The target is a DUF4286 domain-containing protein from Bacteroidota, and the binder is a nanobody.

Target sequence: MAKIVYNVTILIENDVREEWLNWMNEHHVPDVMATGCFTESKVMKVLVDDPQAIATTYACHYVANSMGDYQSYVDNHAEKLRKEAVDRYGNKMNAFRTLLEVVE

Starting nanobody: DVQLVESGGGLVQPGGSLRLSCAASGFTFSLAAMGWFRQAPGKEREFIGSISYDGGRTFYAVSEKGRFTISRDNSKNTLYLQMNSLRPEDTAVYYCAAYIRRGSVIERYWGQGTLVTVSS

Predicted starting complex, target first:
């Protein structure tokens, strides 16, 4: 059974970046993990050579043991957790989501 | 080393109650989200519920609505599961889980399990 990586790419405006990253580490990522759907998470900064940028891009990976575990997250938890981020950061945050299968 | 030791399992009659405990050591308990899972014979391990590091938020599986309550005591490094109105289908090994941060990574760790048997 192939593992699934749920990748969230987040563009966050620089004026809230540090506060957002602290909230991600202390509250949001732990809450996503606490749903029981994922076995591991990792937050990474996307490296971009743009000194004019007003926002920073991060990639946040969540590993699920199966598509079924990922589907359970979507069915039972995703809407609420996504809404909490949108309610808190609004138009200063934009997110793009991709689904990856781990190849051996 | 991370240790999660569940206790409080045993034989209980249908309609009864049990309180499970999970004693934690080897990590900073007050910074980790914690959860309960169970595994019935011949079934996959299933999520019951979880609680945030400070106890401020809980998540419960839809199937466990209203019967189970998760709590934690950070001063004792202990996670609890209060189970009420137990039914024979609740018979399973119950596992504590910890979501422990190591740098930029959070990983799930398992306890040894405690057996709960609900039978007349």
């Amino acid at each position: 059974m192939a593992k699934i990586v749920y990748n969230v790419t987040i563009l966050i405006e620089n004026d809230v970046r540090e506060e957002w990253l602290n909230w991600m580490n202390e509250h949001h990522v732990p809450d996503v993990m606490a749903t029981g759907c994922f076995t591991e998470s990792k937050v990474m900064k996307v490296l971009v050579d743009d000194p004019q940028a007003i926002a920073t891009t991060y990639a946040c990976h969540y590993v699920a043991n199966s598509m079924g575990d990922y589907q359970s997250y979507v069915d039972n938890h995703a809407e609420k957790l996504r809404k909490e981020a949108v309610d808190r950061y609004g138009n200063k945050m934009n997110a793009f989501r991709t689904l990856l299968e781990v190849v051996e | 080393d991370v240790q999660l030791v569940e206790s409080g399992g045993g034989l209980v009659q249908p309609g009864g109650s049990l309180r499970l405990s999970c004693a934690a050591s080897g990590f900073t308990f007050s910074l980790a989200a914690m959860g309960w899972f169970r595994q019935a014979p011949g079934k996959e391990r299933e999520f019951i519920g979880s609680i945030s590091y400070d106890g401020g938020r809980t998540f419960y599986a839809v199937s466990e609505k209203g019967r189970f309550t998760i709590s934690r005591d950070n001063s004792k490094n202990t996670l609890y599961l209060q189970m009420n109105s137990l039914r024979p289908e609740d018979t399973a090994v119950y596992y504590c889980a910890a979501y422990i941060r190591r740098g930029s990574v959070i990983e799930r760790y398992w306890g040894q399990g405690t057996l709960v048997t609900v039978s007349s």

The site runs along the target helix carrying Glu26, Asp31, Met33 and Ala34, through a loop at Gly36, and into the strand from Thr39 to Val43. A neighbouring helical stretch contributes Lys80 and Glu84. Numbering is sequential along each chain, with no antibody scheme. None of these nanobodies has been made or assayed; all structures and binding effects are predictions. Each variant is compared with its parent, the best design so far.

## Tyr99Ile

Tyr99, in the binder's CDR3, rests against target Met33. Isoleucine here is predicted to impair binding severely. The variant has no reliably modelled position on the target, perhaps because a short, branched side chain cannot fill the space tyrosine occupies.

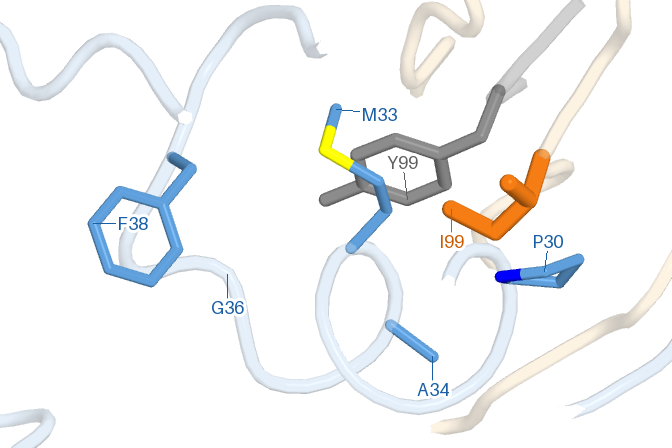
Tyr99Ile, with the old side chain gray, the new one orange, and target Pro30, Met33, Ala34, Gly36 and Phe38 blue. The close-ups each come from a single predicted structure, whose polar contacts are dashed; the text follows the consensus of the predictions, so the two can differ.

## Tyr53Lys

In CDR2, Tyr53 only grazes target Glu26 and His27. Mutation to lysine is predicted to improve binding, and this variant becomes the parent. Lys53 forms a salt bridge with Glu26 and a hydrogen bond to its backbone, so a flexible cation seems to suit this acidic spot better than a loosely placed ring.

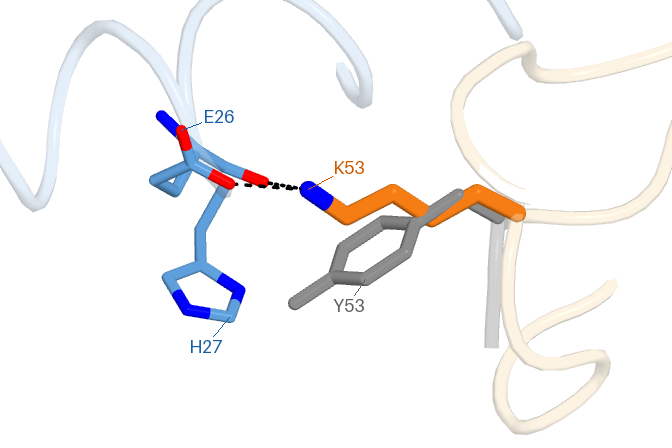
Tyr53Lys beside target Glu26 and His27.

## Arg57Phe

Arg57 of CDR2 lies against target Asp31 and forms salt bridges with it and Glu84, despite the target's nearby Lys80. Phenylalanine is predicted to impair binding greatly, and no dependable complex emerges. Losing both salt bridges probably outweighs any relief from repulsion by Lys80.

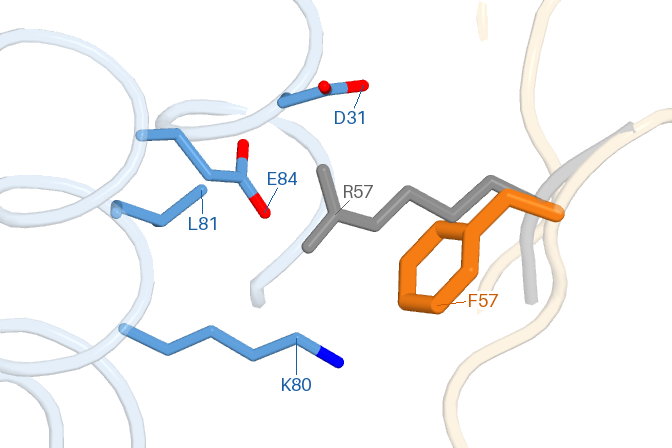
Arg57Phe overlaid on the parent's pose, with target Asp31, Lys80, Leu81 and Glu84.

## Arg101Lys

CDR3's Arg101 leans on target Asn25 and hydrogen-bonds to its backbone. Lysine, which keeps the charge, is predicted to impair binding. It hardly reaches Asn25 and the hydrogen bond is gone, suggesting that arginine's length and guanidinium group matter beyond their charge.

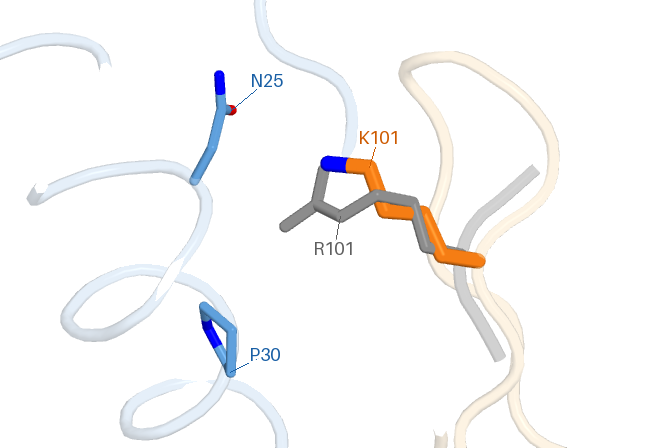
Arg101Lys near target Asn25 and Pro30.

## Val105His

Val105 in CDR3 sits against Glu40 and Lys42 on the target strand. With histidine, predicted binding is essentially unchanged, and the parent keeps valine. His105 retains the Lys42 contact and hydrogen-bonds to Glu40, apparently an even trade for the packing it gives up.

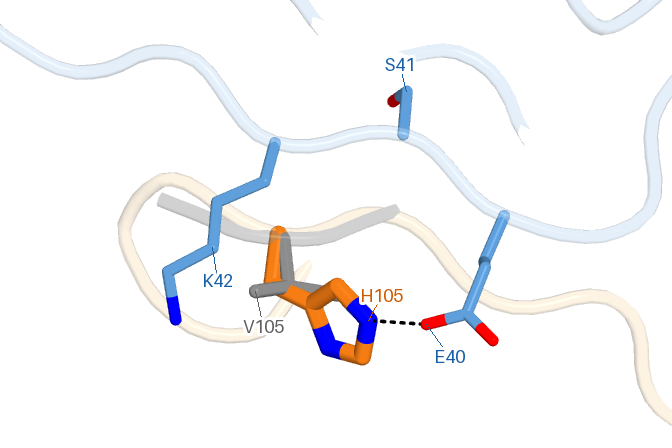
Val105His with target Glu40, Ser41 and Lys42.

## Leu31Arg

Leu31, in CDR1, makes no consistent contact with the target. Arginine in its place is predicted to improve binding and joins Lys53 in the parent. Arg31 forms another salt bridge to target Glu26, which likely turns an idle position into a useful one.

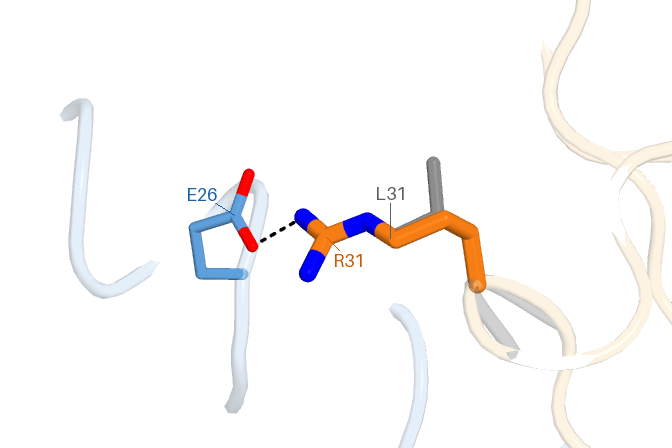
Leu31Arg and target Glu26.

## Tyr99Thr

This mutation puts a small, polar side chain where the binder's Tyr99 meets target Met33. It is predicted to impair binding sharply, leaving the nanobody's placement uncertain. Threonine has a hydroxyl, but presumably cannot supply tyrosine's reach or broad packing surface.

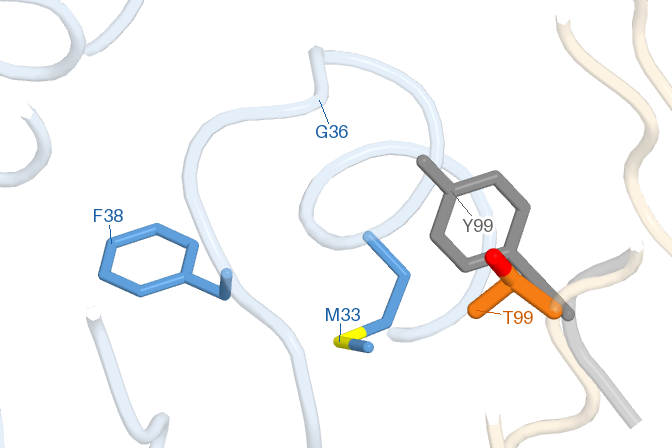
Tyr99Thr overlaid on the parent's pose, with target Met33, Gly36 and Phe38.

## Arg57Asp

Aspartate reverses the charge of binder Arg57, the partner of target Asp31 and Glu84. The reversal is predicted to impair binding severely, with no trustworthy bound arrangement. Like phenylalanine, aspartate cannot form those salt bridges, and it may also repel both acids.

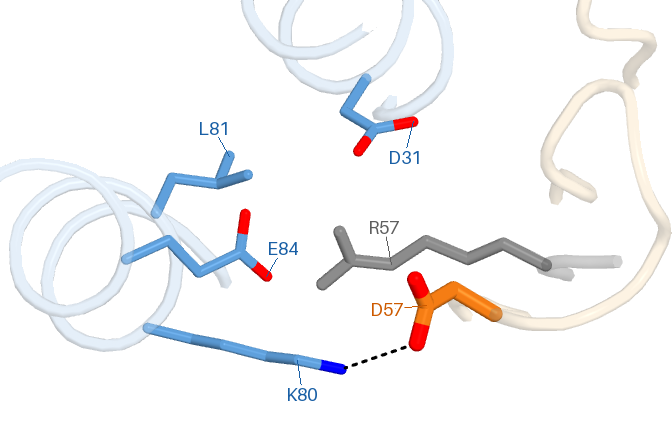
Arg57Asp with target Asp31, Lys80, Leu81 and Glu84.

## Ser104Ile

Ser104 of CDR3 brushes target Ser41, Lys42 and Val43. The larger, hydrophobic isoleucine is predicted to impair binding. Ile104 does pack against Lys42, so the contacts alone do not explain the loss.

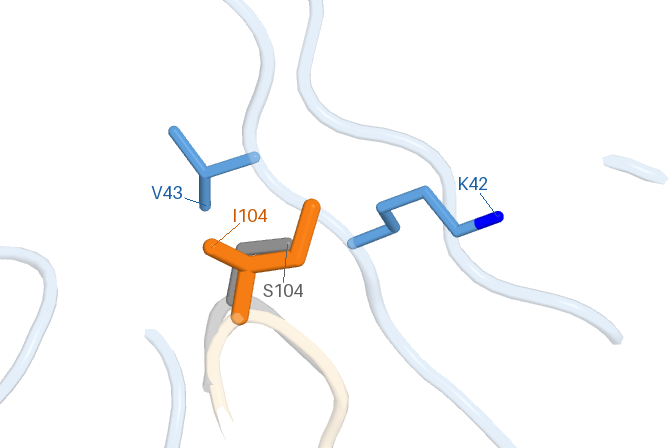
Ser104Ile beside target Lys42 and Val43.

## Tyr99Phe

Phenylalanine keeps the ring that binder Tyr99 sets against target Met33 and removes the hydroxyl. This is predicted to impair binding greatly. Phe99 still touches Met33 and adds Ala34, so lost packing is not the evident cause. The hydroxyl appears to matter, though the contacts show no partner for it.

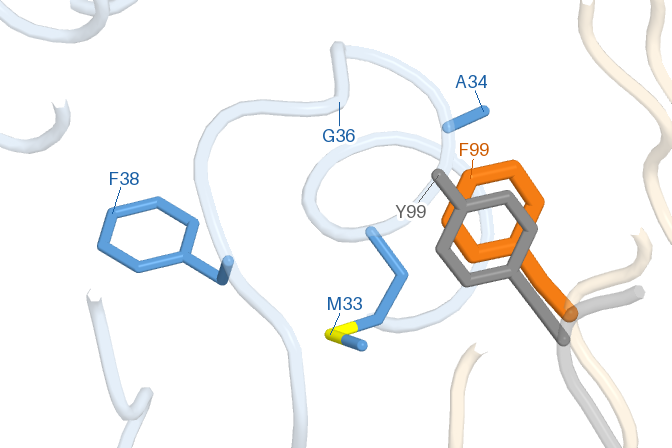
Tyr99Phe with target Met33, Ala34, Gly36 and Phe38.

## Arg31Tyr

The parent's Arg31 pairs with target Glu26. Exchanging it for tyrosine is predicted to impair binding. Like the original leucine, Tyr31 finds no lasting contact, which supports the idea that this position contributes through charge rather than bulk.

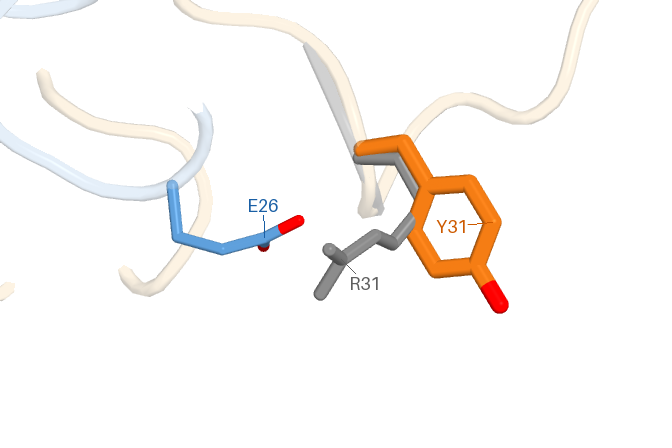
Arg31Tyr and target Glu26.

## Phe59Ser

Phe59 in CDR2 covers Asp31, Ala34 and Thr35 on the target helix. Serine is predicted to impair binding by a wide margin. Ser59 merely skims target His77, while elsewhere binder Phe37 picks up target Gly36 and binder Tyr99 picks up target Ala34. These additions apparently cannot make up for the missing ring.

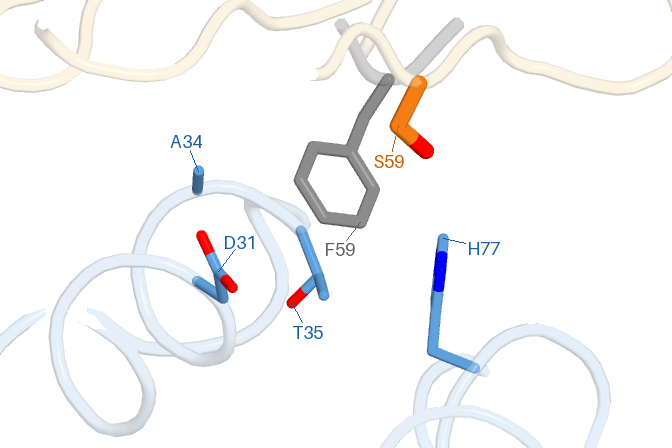
Phe59Ser with target Asp31, Ala34, Thr35 and His77.

## Arg108Lys

Arg108 in CDR3 lies against target Thr39, pairs with it backbone to backbone, and hydrogen-bonds to the backbone of target Gly36. Substituting lysine is predicted to impair binding severely. Both Thr39 contacts survive, but the Gly36 bond disappears, pointing to a specific role for the guanidinium group.

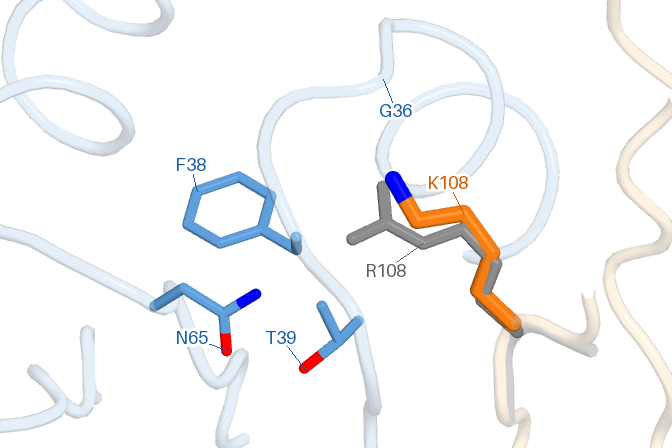
Arg108Lys with target Gly36, Phe38, Thr39 and Asn65.

## Tyr99Gly

Glycine removes the side chain with which binder Tyr99 contacts target Met33. The mutation is predicted to impair binding drastically, and no convincing complex is modelled. It probably leaves a gap at the interface and may loosen CDR3 as well.

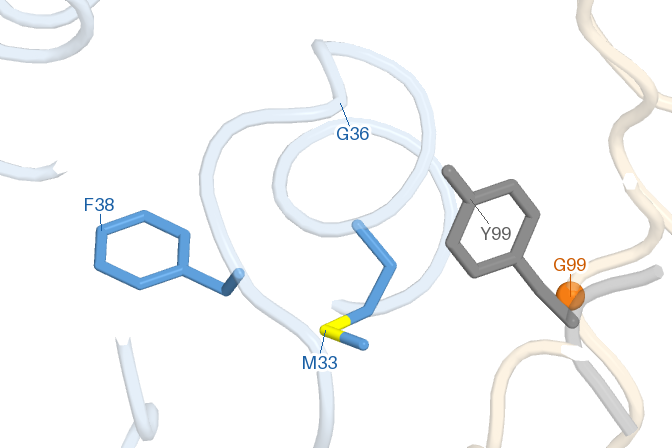
Tyr99Gly near target Met33, Gly36 and Phe38.

## Phe59Met

Here flexible, hydrophobic methionine replaces binder Phe59 over target Asp31, Ala34 and Thr35. It is predicted to impair binding, though less than serine does. Met59 holds on to Asp31 and Thr35 but loses Ala34, so it seems only a partial substitute for a flat ring.

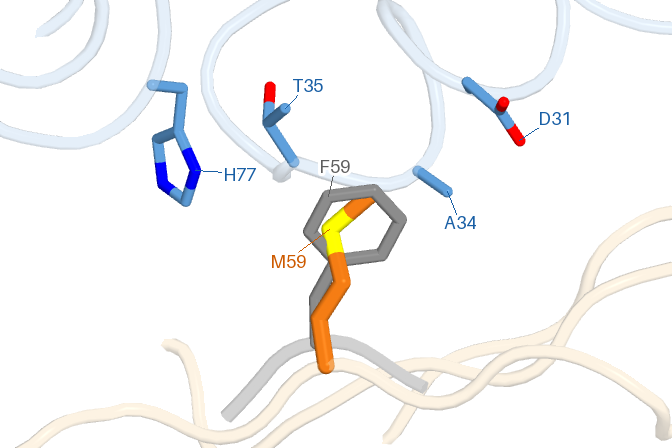
Phe59Met with target Asp31, Ala34, Thr35 and His77.

## Ser50Thr

Ser50 of CDR2 touches target Ala34 and hydrogen-bonds to its backbone. Threonine adds a methyl group and is predicted to impair binding greatly. Thr50 keeps both contacts, but binder Phe59 loses its packing against target Asp31 and Thr35. The methyl may crowd that ring out of position.

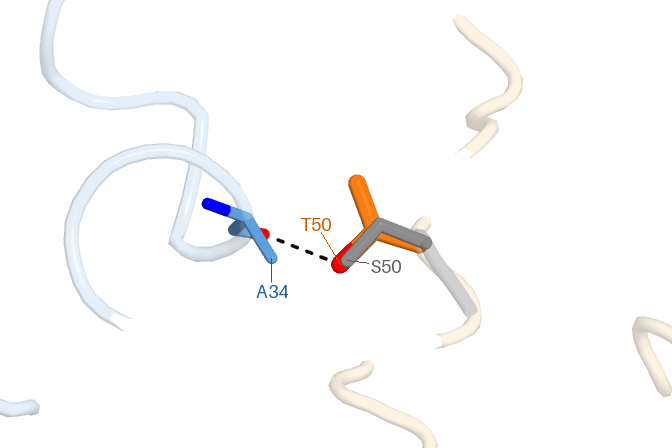
Ser50Thr beside target Ala34.

## Glu107Arg

Glu107 in CDR3 sits near another acid, target Glu40. Switching to arginine is predicted to improve binding, and the mutation is kept. Arg107 forms a salt bridge with Glu40, plausibly replacing repulsion with attraction.

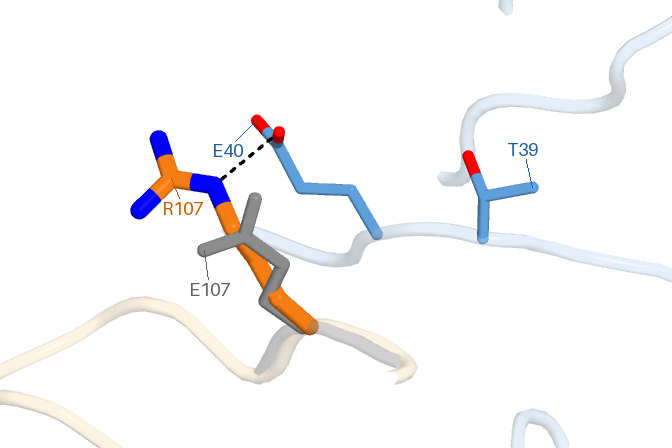
Glu107Arg with target Thr39 and Glu40.

## What the target favors

The best design carries Leu31Arg, Tyr53Lys and Glu107Arg, which together are predicted to improve binding greatly over the start.

Its sequence: DVQLVESGGGLVQPGGSLRLSCAASGFTFSRAAMGWFRQAPGKEREFIGSISKDGGRTFYAVSEKGRFTISRDNSKNTLYLQMNSLRPEDTAVYYCAAYIRRGSVIRRYWGQGTLVTVSS

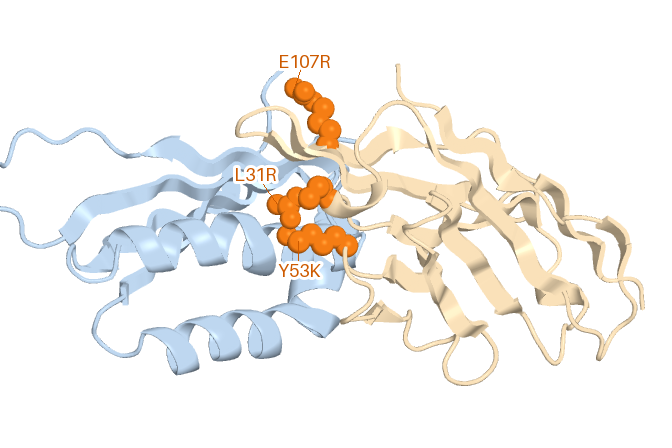
The whole final complex, with the target pale blue, the binder pale orange, and side chains that differ from the start as orange spheres.

The predictions favor positive side chains facing the target's acids: binder Arg31 and Lys53 at Glu26, Arg57 at Asp31 and Glu84, and Arg107 at Glu40. At binder positions 101 and 108, which hydrogen-bond to the target's backbone, they prefer arginine to lysine.

Against the target helix around Met33 and Ala34, the modelled fit is exacting. It calls for tyrosine at binder position 99, hydroxyl included, a phenylalanine ring at 59 and a small serine at 50. Binder Phe47 adds packing nearby, and the backbones of Ile106 and Arg108 pair with the target strand, although no variant probes 47 or 106. Position 105 accepts either valine or histidine.

For predicted binding, the binder changes to avoid are removing or reversing the charge at 57, leaving an acid at 107, trimming the aromatics at 59 and 99, and adding branched bulk at 50 or 104. Even conservative swaps can be costly where a side chain makes a specific hydrogen bond or fits closely.